Learning what favors a nanobody against a mite and tick cystatin

The target is a cytoplasmic cystatin from Acari, and the sequence may be one domain of it: MFASQVRPEVESRAGKTFAEFTPLKYKTQLVNGVNYFIKVRVGADQHIHIRAHKAFSGEVTFSAHQEDKSLEDEIVHFQ

The starting nanobody, numbered like the target sequentially along its chain: DVQLVESGGGLVQPGGSLRLSCAASESIADVSLMAWYRQGPGEQRELVAVIDDDGNTDYADSVKGRFTISRDNAKNMVYLLMSNLRPEDTAVYYCNRDDGRPWGQGTQVTVSS

Nothing here was measured: the structures and the binding outcomes alike are computed predictions.

What is the expected binding outcome of mutating leucine 33 to threonine and valine 50 to arginine together? Probably much diminished binding, so the template, meaning the best design so far, remains the starting nanobody. In that template, Leu33 in CDR1 touches target Thr28, Val34 and Tyr36, while Val50 in CDR2 touches target Leu30 and Val34. The double mutant has no reliably modelled pose, so its new contacts can't be read. A likely reason is that a charged arginine and a smaller, more polar threonine suit this largely nonpolar patch poorly, though the pair can't be separated.

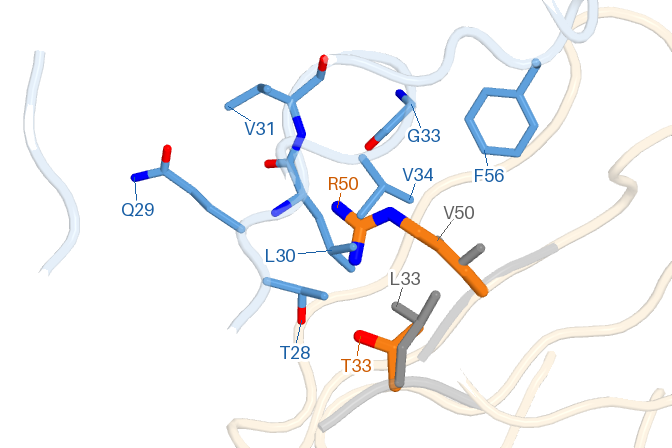
Close-up of leucine 33 to threonine and valine 50 to arginine, laid onto the earlier design's pose, with the old side chains gray, the new ones orange and target residues including Thr28, Leu30 and Val34 blue. Only one of the repeated predictions is pictured each time, with dashes for its possible hydrogen bonds; the text counts only contacts that most of the models share.

True or false: mutating arginine 97 to asparagine makes the nanobody a weaker binder of the cystatin? False; it is predicted to become a stronger one, and Asn97 joins the template. Residue 97 is in CDR3, where its backbone hydrogen-bonds to target Tyr26 both before and after the mutation. That contact therefore can't explain the gain. What does change is next door: the binder's Asp98 now also rests against target Tyr36. This may help, but the contacts give only a partial explanation.

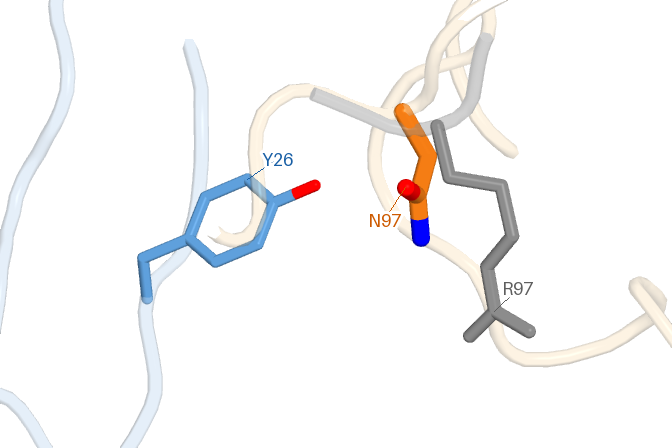
Close-up of arginine 97 to asparagine, with target Tyr26.

What do serine 32 to proline and tyrosine 59 to arginine, made together, do to the strength of the complex? They are predicted to strengthen it, and both enter the template. Ser32, in CDR1, touches target Tyr26 and uses its side chain to hydrogen-bond with target Thr28. Pro32 gives up those side-chain bonds but keeps the Tyr26 contact, and its backbone hydrogen-bonds to Thr28. Perhaps the nonpolar proline ring is a good neighbor for the tyrosine's aromatic ring. Residue 59, in CDR2, only grazes target Phe56 in either form. Since the mutations came together, neither can claim the gain.

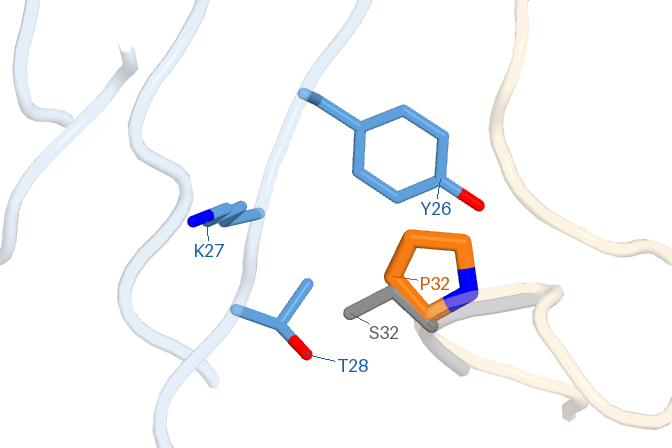
Close-up of serine 32 to proline, with target Tyr26, Lys27 and Thr28.

Where does the mutant carrying asparagine 56 to glutamine and arginine 101 to lysine land relative to the template? About on par, by prediction, so the template stays as it was. Residue 56, in CDR2, makes only a light contact with target Leu30, as asparagine or as glutamine. Residue 101, in CDR3, has no lasting contact with the target in either form. Both swaps also preserve the general character of the side chain, polar for polar and positive for positive, which probably explains why so little changes.

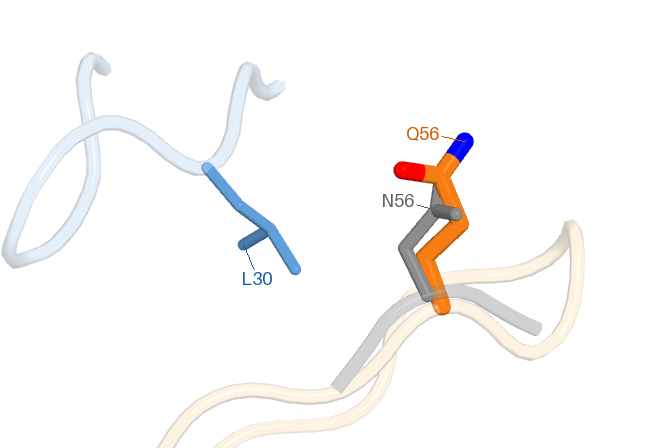
Close-up of asparagine 56 to glutamine, with target Leu30.

Estimate whether four mutations together improve, impair or maintain binding: aspartate 52 to glutamate, asparagine 56 to arginine, aspartate 58 to lysine and aspartate 99 to isoleucine. They likely improve it, and all four are carried forward. In CDR2, Asp52 touches target Leu30; Glu52 keeps that contact and adds a hydrogen bond to target Thr28. Asp58 touches only target Phe56, whereas Lys58 also reaches Leu30 and Val31. Arg56 still just brushes Leu30. In CDR3, Asp99 lightly meets target Met1 and Tyr26, while Ile99 sits against Phe2, Tyr26 and Ile38. Two contacts disappear: the Pro32 backbone bond to Thr28 and Leu33's contact with Tyr36. A nonpolar isoleucine among nonpolar and aromatic neighbors is a plausible contributor, but the group can't be divided.

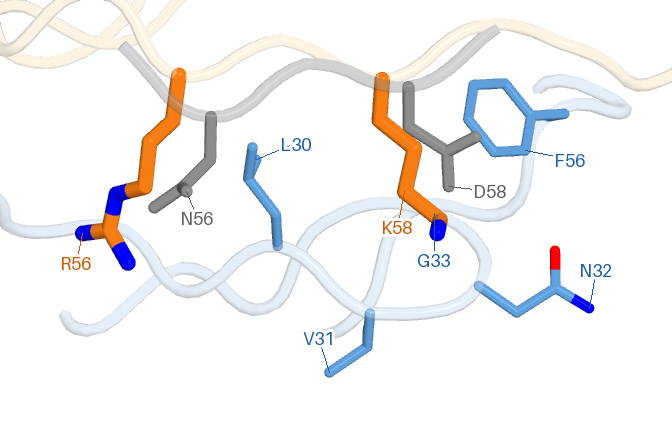
Close-up of aspartate 58 to lysine and asparagine 56 to arginine, with target Leu30, Val31, Asn32, Gly33 and Phe56.

What is the expected binding outcome of mutating glutamate 52 to proline and arginine 59 to isoleucine? Probably much diminished binding, and the template keeps Glu52 and Arg59. Pro52 still touches target Leu30 but loses the hydrogen bond that Glu52 makes to Thr28. The binder's Lys58 gains a side-chain hydrogen bond to the backbone of target Val31, which evidently doesn't compensate. Residue 59 grazes Phe56 as before. Proline's rigidity may disturb this loop, but the size of the predicted drop exceeds what the contacts show, and the two mutations remain entangled.

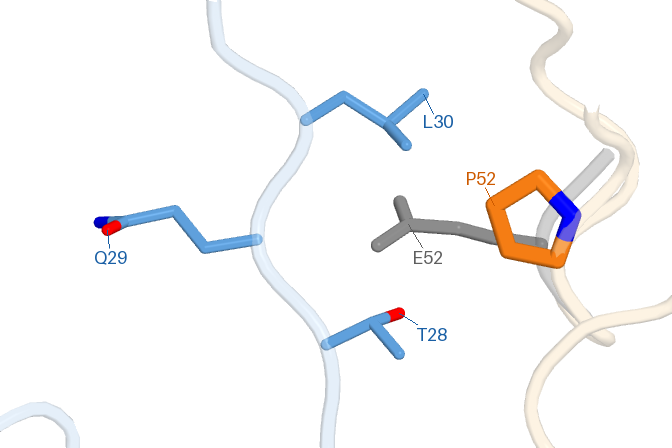
Close-up of glutamate 52 to proline, with target Thr28, Gln29 and Leu30.

True or false: mutating aspartate 98 to histidine makes the nanobody a weaker binder? True, according to the prediction, and Asp98 stays in the template. This CDR3 residue forms a salt bridge with target Lys54, and it both touches and hydrogen-bonds to target Tyr36. His98 has none of these contacts and only lightly meets Tyr26. The simplest inference is charge: aspartate is negative and can pair with a positive lysine, while histidine can't offer that attraction.

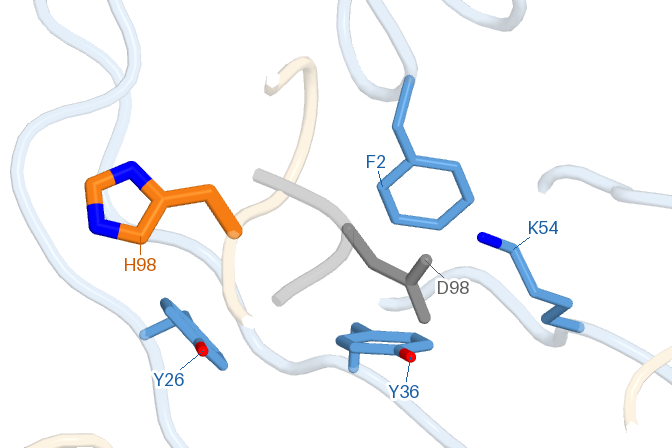
Close-up of aspartate 98 to histidine, with target Phe2, Tyr26, Tyr36 and Lys54.

What does mutating arginine 56 to methionine do to the strength of the complex? Nothing notable is predicted, and the template retains Arg56. The residue makes a slight contact with target Leu30, and Met56 does the same. Exchanging a long charged side chain for a nonpolar one would matter more if it were buried against the target. Here, the light contact suggests that the position has little influence.

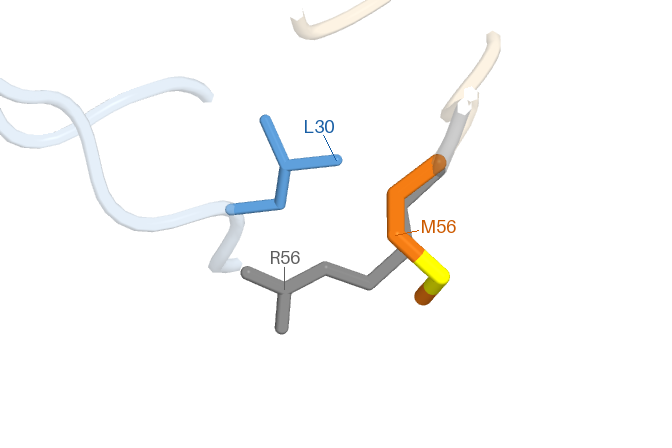
Close-up of arginine 56 to methionine, with target Leu30.

Where does a mutant with glutamate 52 to aspartate, lysine 58 to asparagine, arginine 59 to tyrosine and aspartate 98 to isoleucine land relative to the template? Far below it, by prediction, so none of the four is kept. The template has Glu52 bonded to target Thr28, Lys58 against Leu30, Val31 and Phe56, and Asp98 paired with Lys54 and Tyr36. The mutant's pose is too uncertain to show what replaces them. Isoleucine can't form a salt bridge with Lys54, which is one probable cost, but four simultaneous mutations leave the blame shared.

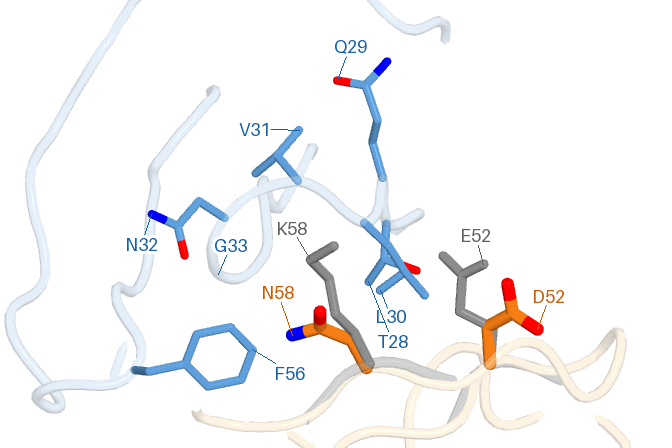
Close-up of lysine 58 to asparagine and glutamate 52 to aspartate, laid onto the earlier design's pose, with target residues including Thr28, Leu30, Val31 and Phe56.

Estimate whether isoleucine 99 to arginine improves, impairs or maintains binding. It likely impairs it severely, and the template holds on to Ile99. The isoleucine sits against target Phe2, Tyr26 and Ile38. Arg99 loses all three and has only a passing contact with target Phe56, while the binder's Lys58 also loses its contact with Val31. With just one mutation in play, the drop belongs to this position. Arginine's charge is probably a poor match for the nonpolar surroundings that isoleucine occupies.

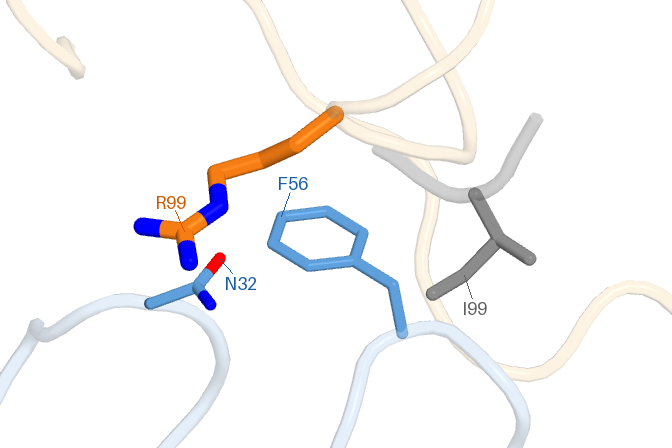
Close-up of isoleucine 99 to arginine, with the old binder laid onto the new pose and target Asn32 and Phe56 drawn.

What is the expected binding outcome of combining glutamate 52 to aspartate, lysine 58 to asparagine, asparagine 97 to arginine and isoleucine 99 to aspartate? Probably unchanged binding, and the template is not altered. Asp52 keeps target Leu30 but not the Thr28 hydrogen bond. Asn58 keeps Phe56 and gains a side-chain hydrogen bond to the backbone of Val31, losing its other contacts. Arg97 preserves the backbone bond to Tyr26. Asp99 retains Tyr26 but gives up Phe2 and Ile38, while the binder's Leu33 regains Tyr36. Gains may offset losses, though the contacts don't show clearly why the balance comes out level.

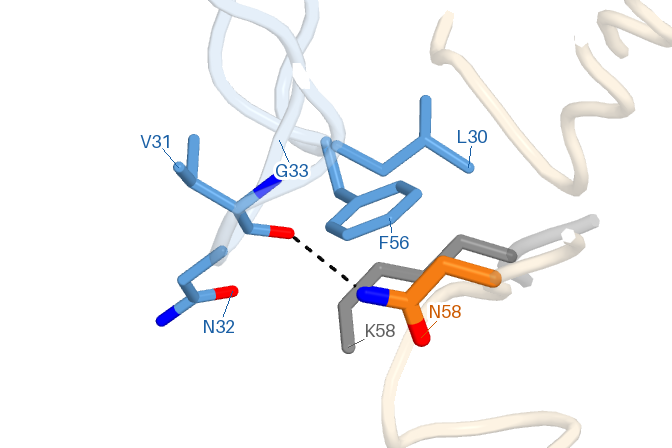
Close-up of lysine 58 to asparagine, with target Leu30, Val31, Asn32, Gly33 and Phe56.

True or false: mutating proline 32 to arginine makes the nanobody a weaker binder? True, it is predicted to become weaker, and Pro32 remains. Arg32 actually touches more of the target, meeting Lys27 and Thr28 as well as Tyr26. Elsewhere, though, Lys58 loses Val31 and the backbone of Asn97 loses its hydrogen bond to Tyr26. Placing a positive arginine beside the target's positive Lys27 is probably unfavorable, a reminder that more contacts needn't mean better binding.

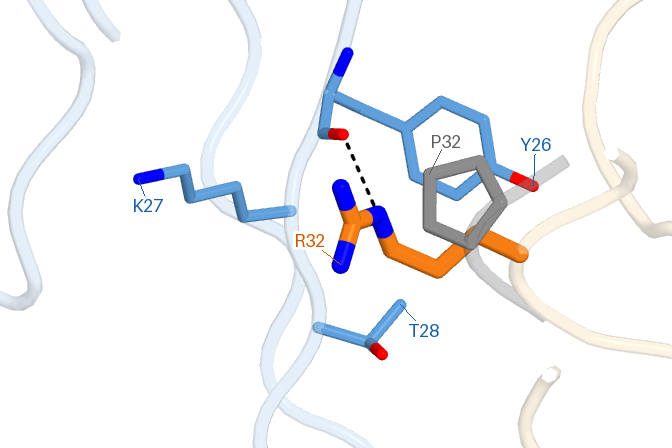
Close-up of proline 32 to arginine, with target Tyr26, Lys27 and Thr28.

What do isoleucine 99 to valine and glycine 100 to tyrosine together do to the strength of the complex? Nothing notable, by prediction, and the template keeps Ile99 and Gly100. Val99 still meets target Phe2 and Ile38, exchanges Tyr26 for Tyr36, and forms a backbone-to-backbone hydrogen bond with Phe2. Tyr100 rests against target Met1 and Pro23, which Gly100 at most grazes. Yet Asp98 loses its salt bridge to Lys54 and its contacts with Tyr36, touching Tyr26 instead. The new nonpolar and aromatic contacts may roughly pay for the lost charge pairing.

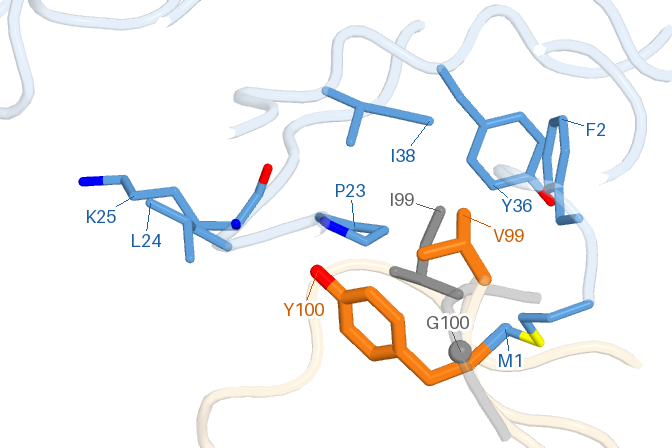
Close-up of isoleucine 99 to valine and glycine 100 to tyrosine, with target residues including Met1, Phe2, Pro23, Tyr36 and Ile38.

Where does the leucine 33 to methionine mutant land relative to the template? Below it, by prediction, so Leu33 stays. In the template, Leu33 touches target Thr28 and Val34, and its backbone hydrogen-bonds to Tyr26. Met33 keeps Thr28 and picks up Tyr36, but loses Val34 and the backbone bond. Both side chains are nonpolar, so polarity isn't the issue; leucine's more compact, branched shape probably fits better.

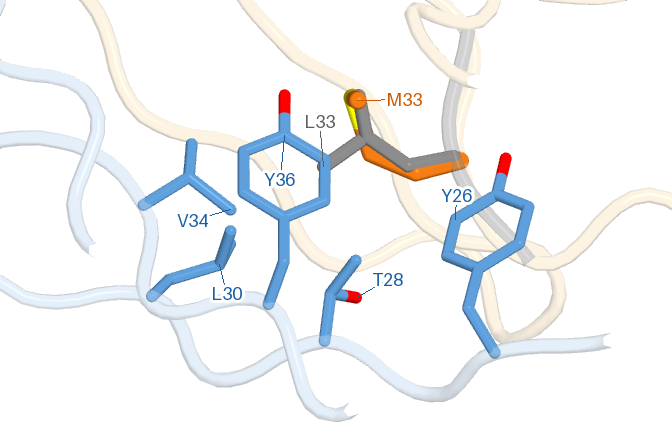
Close-up of leucine 33 to methionine, with target Tyr26, Thr28, Leu30, Val34 and Tyr36.

Estimate whether leucine 33 to threonine, valine 50 to tryptophan, arginine 56 to glutamate and arginine 59 to glycine together improve, impair or maintain binding. They likely impair it badly, and all four are left behind. The template's Leu33 contacts are those just described, Val50 touches target Val34, and residues 56 and 59 sit lightly near Leu30 and Phe56. No dependable pose shows the mutant's own contacts. Tryptophan is much larger than valine and may not fit where Val50 does, but no single mutation can be held responsible.

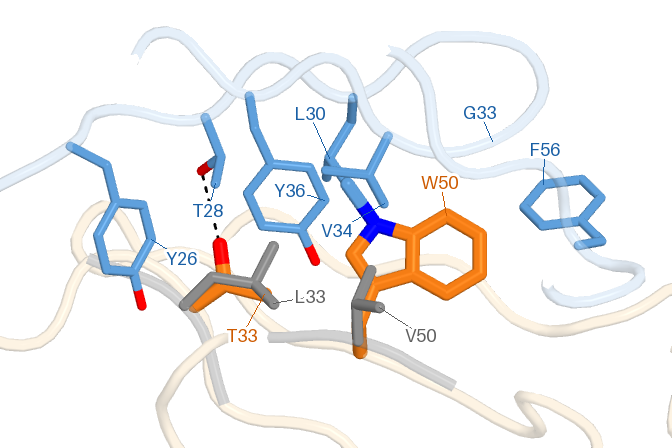
Close-up of leucine 33 to threonine and valine 50 to tryptophan, with target residues including Tyr26, Thr28, Val34 and Tyr36.

What is the expected binding outcome of arginine 56 to glutamate, lysine 58 to arginine, isoleucine 99 to glycine and arginine 101 to lysine? Probably far weaker binding, and the template stands. Ile99 meets target Phe2, Tyr26 and Ile38, and Lys58 meets Leu30, Val31 and Phe56; Arg56 and Arg101 make only slight contacts. The mutant's pose is again unreliable. Glycine has no side chain to replace isoleucine's nonpolar contacts, a likely part of the loss, but the other three mutations cloud the picture.

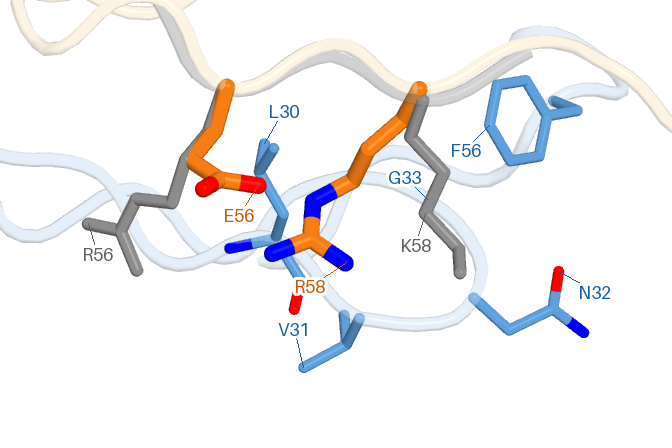
Close-up of lysine 58 to arginine and arginine 56 to glutamate, laid onto the earlier design's pose, with target Leu30, Val31, Asn32, Gly33 and Phe56.

The best design overall is therefore the template with Pro32, Glu52, Arg56, Lys58, Arg59, Asn97 and Ile99. It is predicted to bind far better than the starting nanobody, with moderate confidence in its modelled interface: DVQLVESGGGLVQPGGSLRLSCAASESIADVPLMAWYRQGPGEQRELVAVIEDDGRTKRADSVKGRFTISRDNAKNMVYLLMSNLRPEDTAVYYCNNDIGRPWGQGTQVTVSS

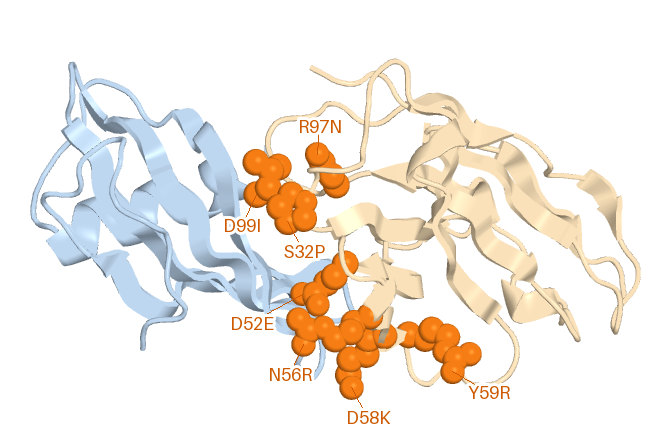
The whole final complex, with the target pale blue, the binder pale orange and the side chains that differ from the start shown as orange spheres.

What does this cystatin want from a binder? The predictions favor a compact nonpolar center, with leucine at 33 and valine at 50 near target Thr28 and Val34. Methionine at 33 is predicted to be worse on its own; threonine there, and arginine or tryptophan at 50, appear only in failing combinations.

In CDR3, they favor a nonpolar residue at 99 facing target Phe2 and Ile38. Isoleucine serves well, valine is tolerated alongside Tyr100, and arginine is best avoided. Aspartate there survives in one combination, so the rule isn't absolute. At 98, a negative aspartate suits target Lys54, although the valine and tyrosine pair holds its level without that salt bridge. At 97, the backbone bond to Tyr26 matters more visibly than the side chain, with asparagine favored over arginine in the one direct test.

Proline at 32 looks suitable beside Tyr26, and arginine does not. Glutamate at 52 and lysine at 58 belong to the best design, but aspartate and asparagine are tolerated together in one combination; proline at 52 is a risk. Positions 56 and 101 touch the target little and accept conservative changes, while the role of 59 remains unresolved.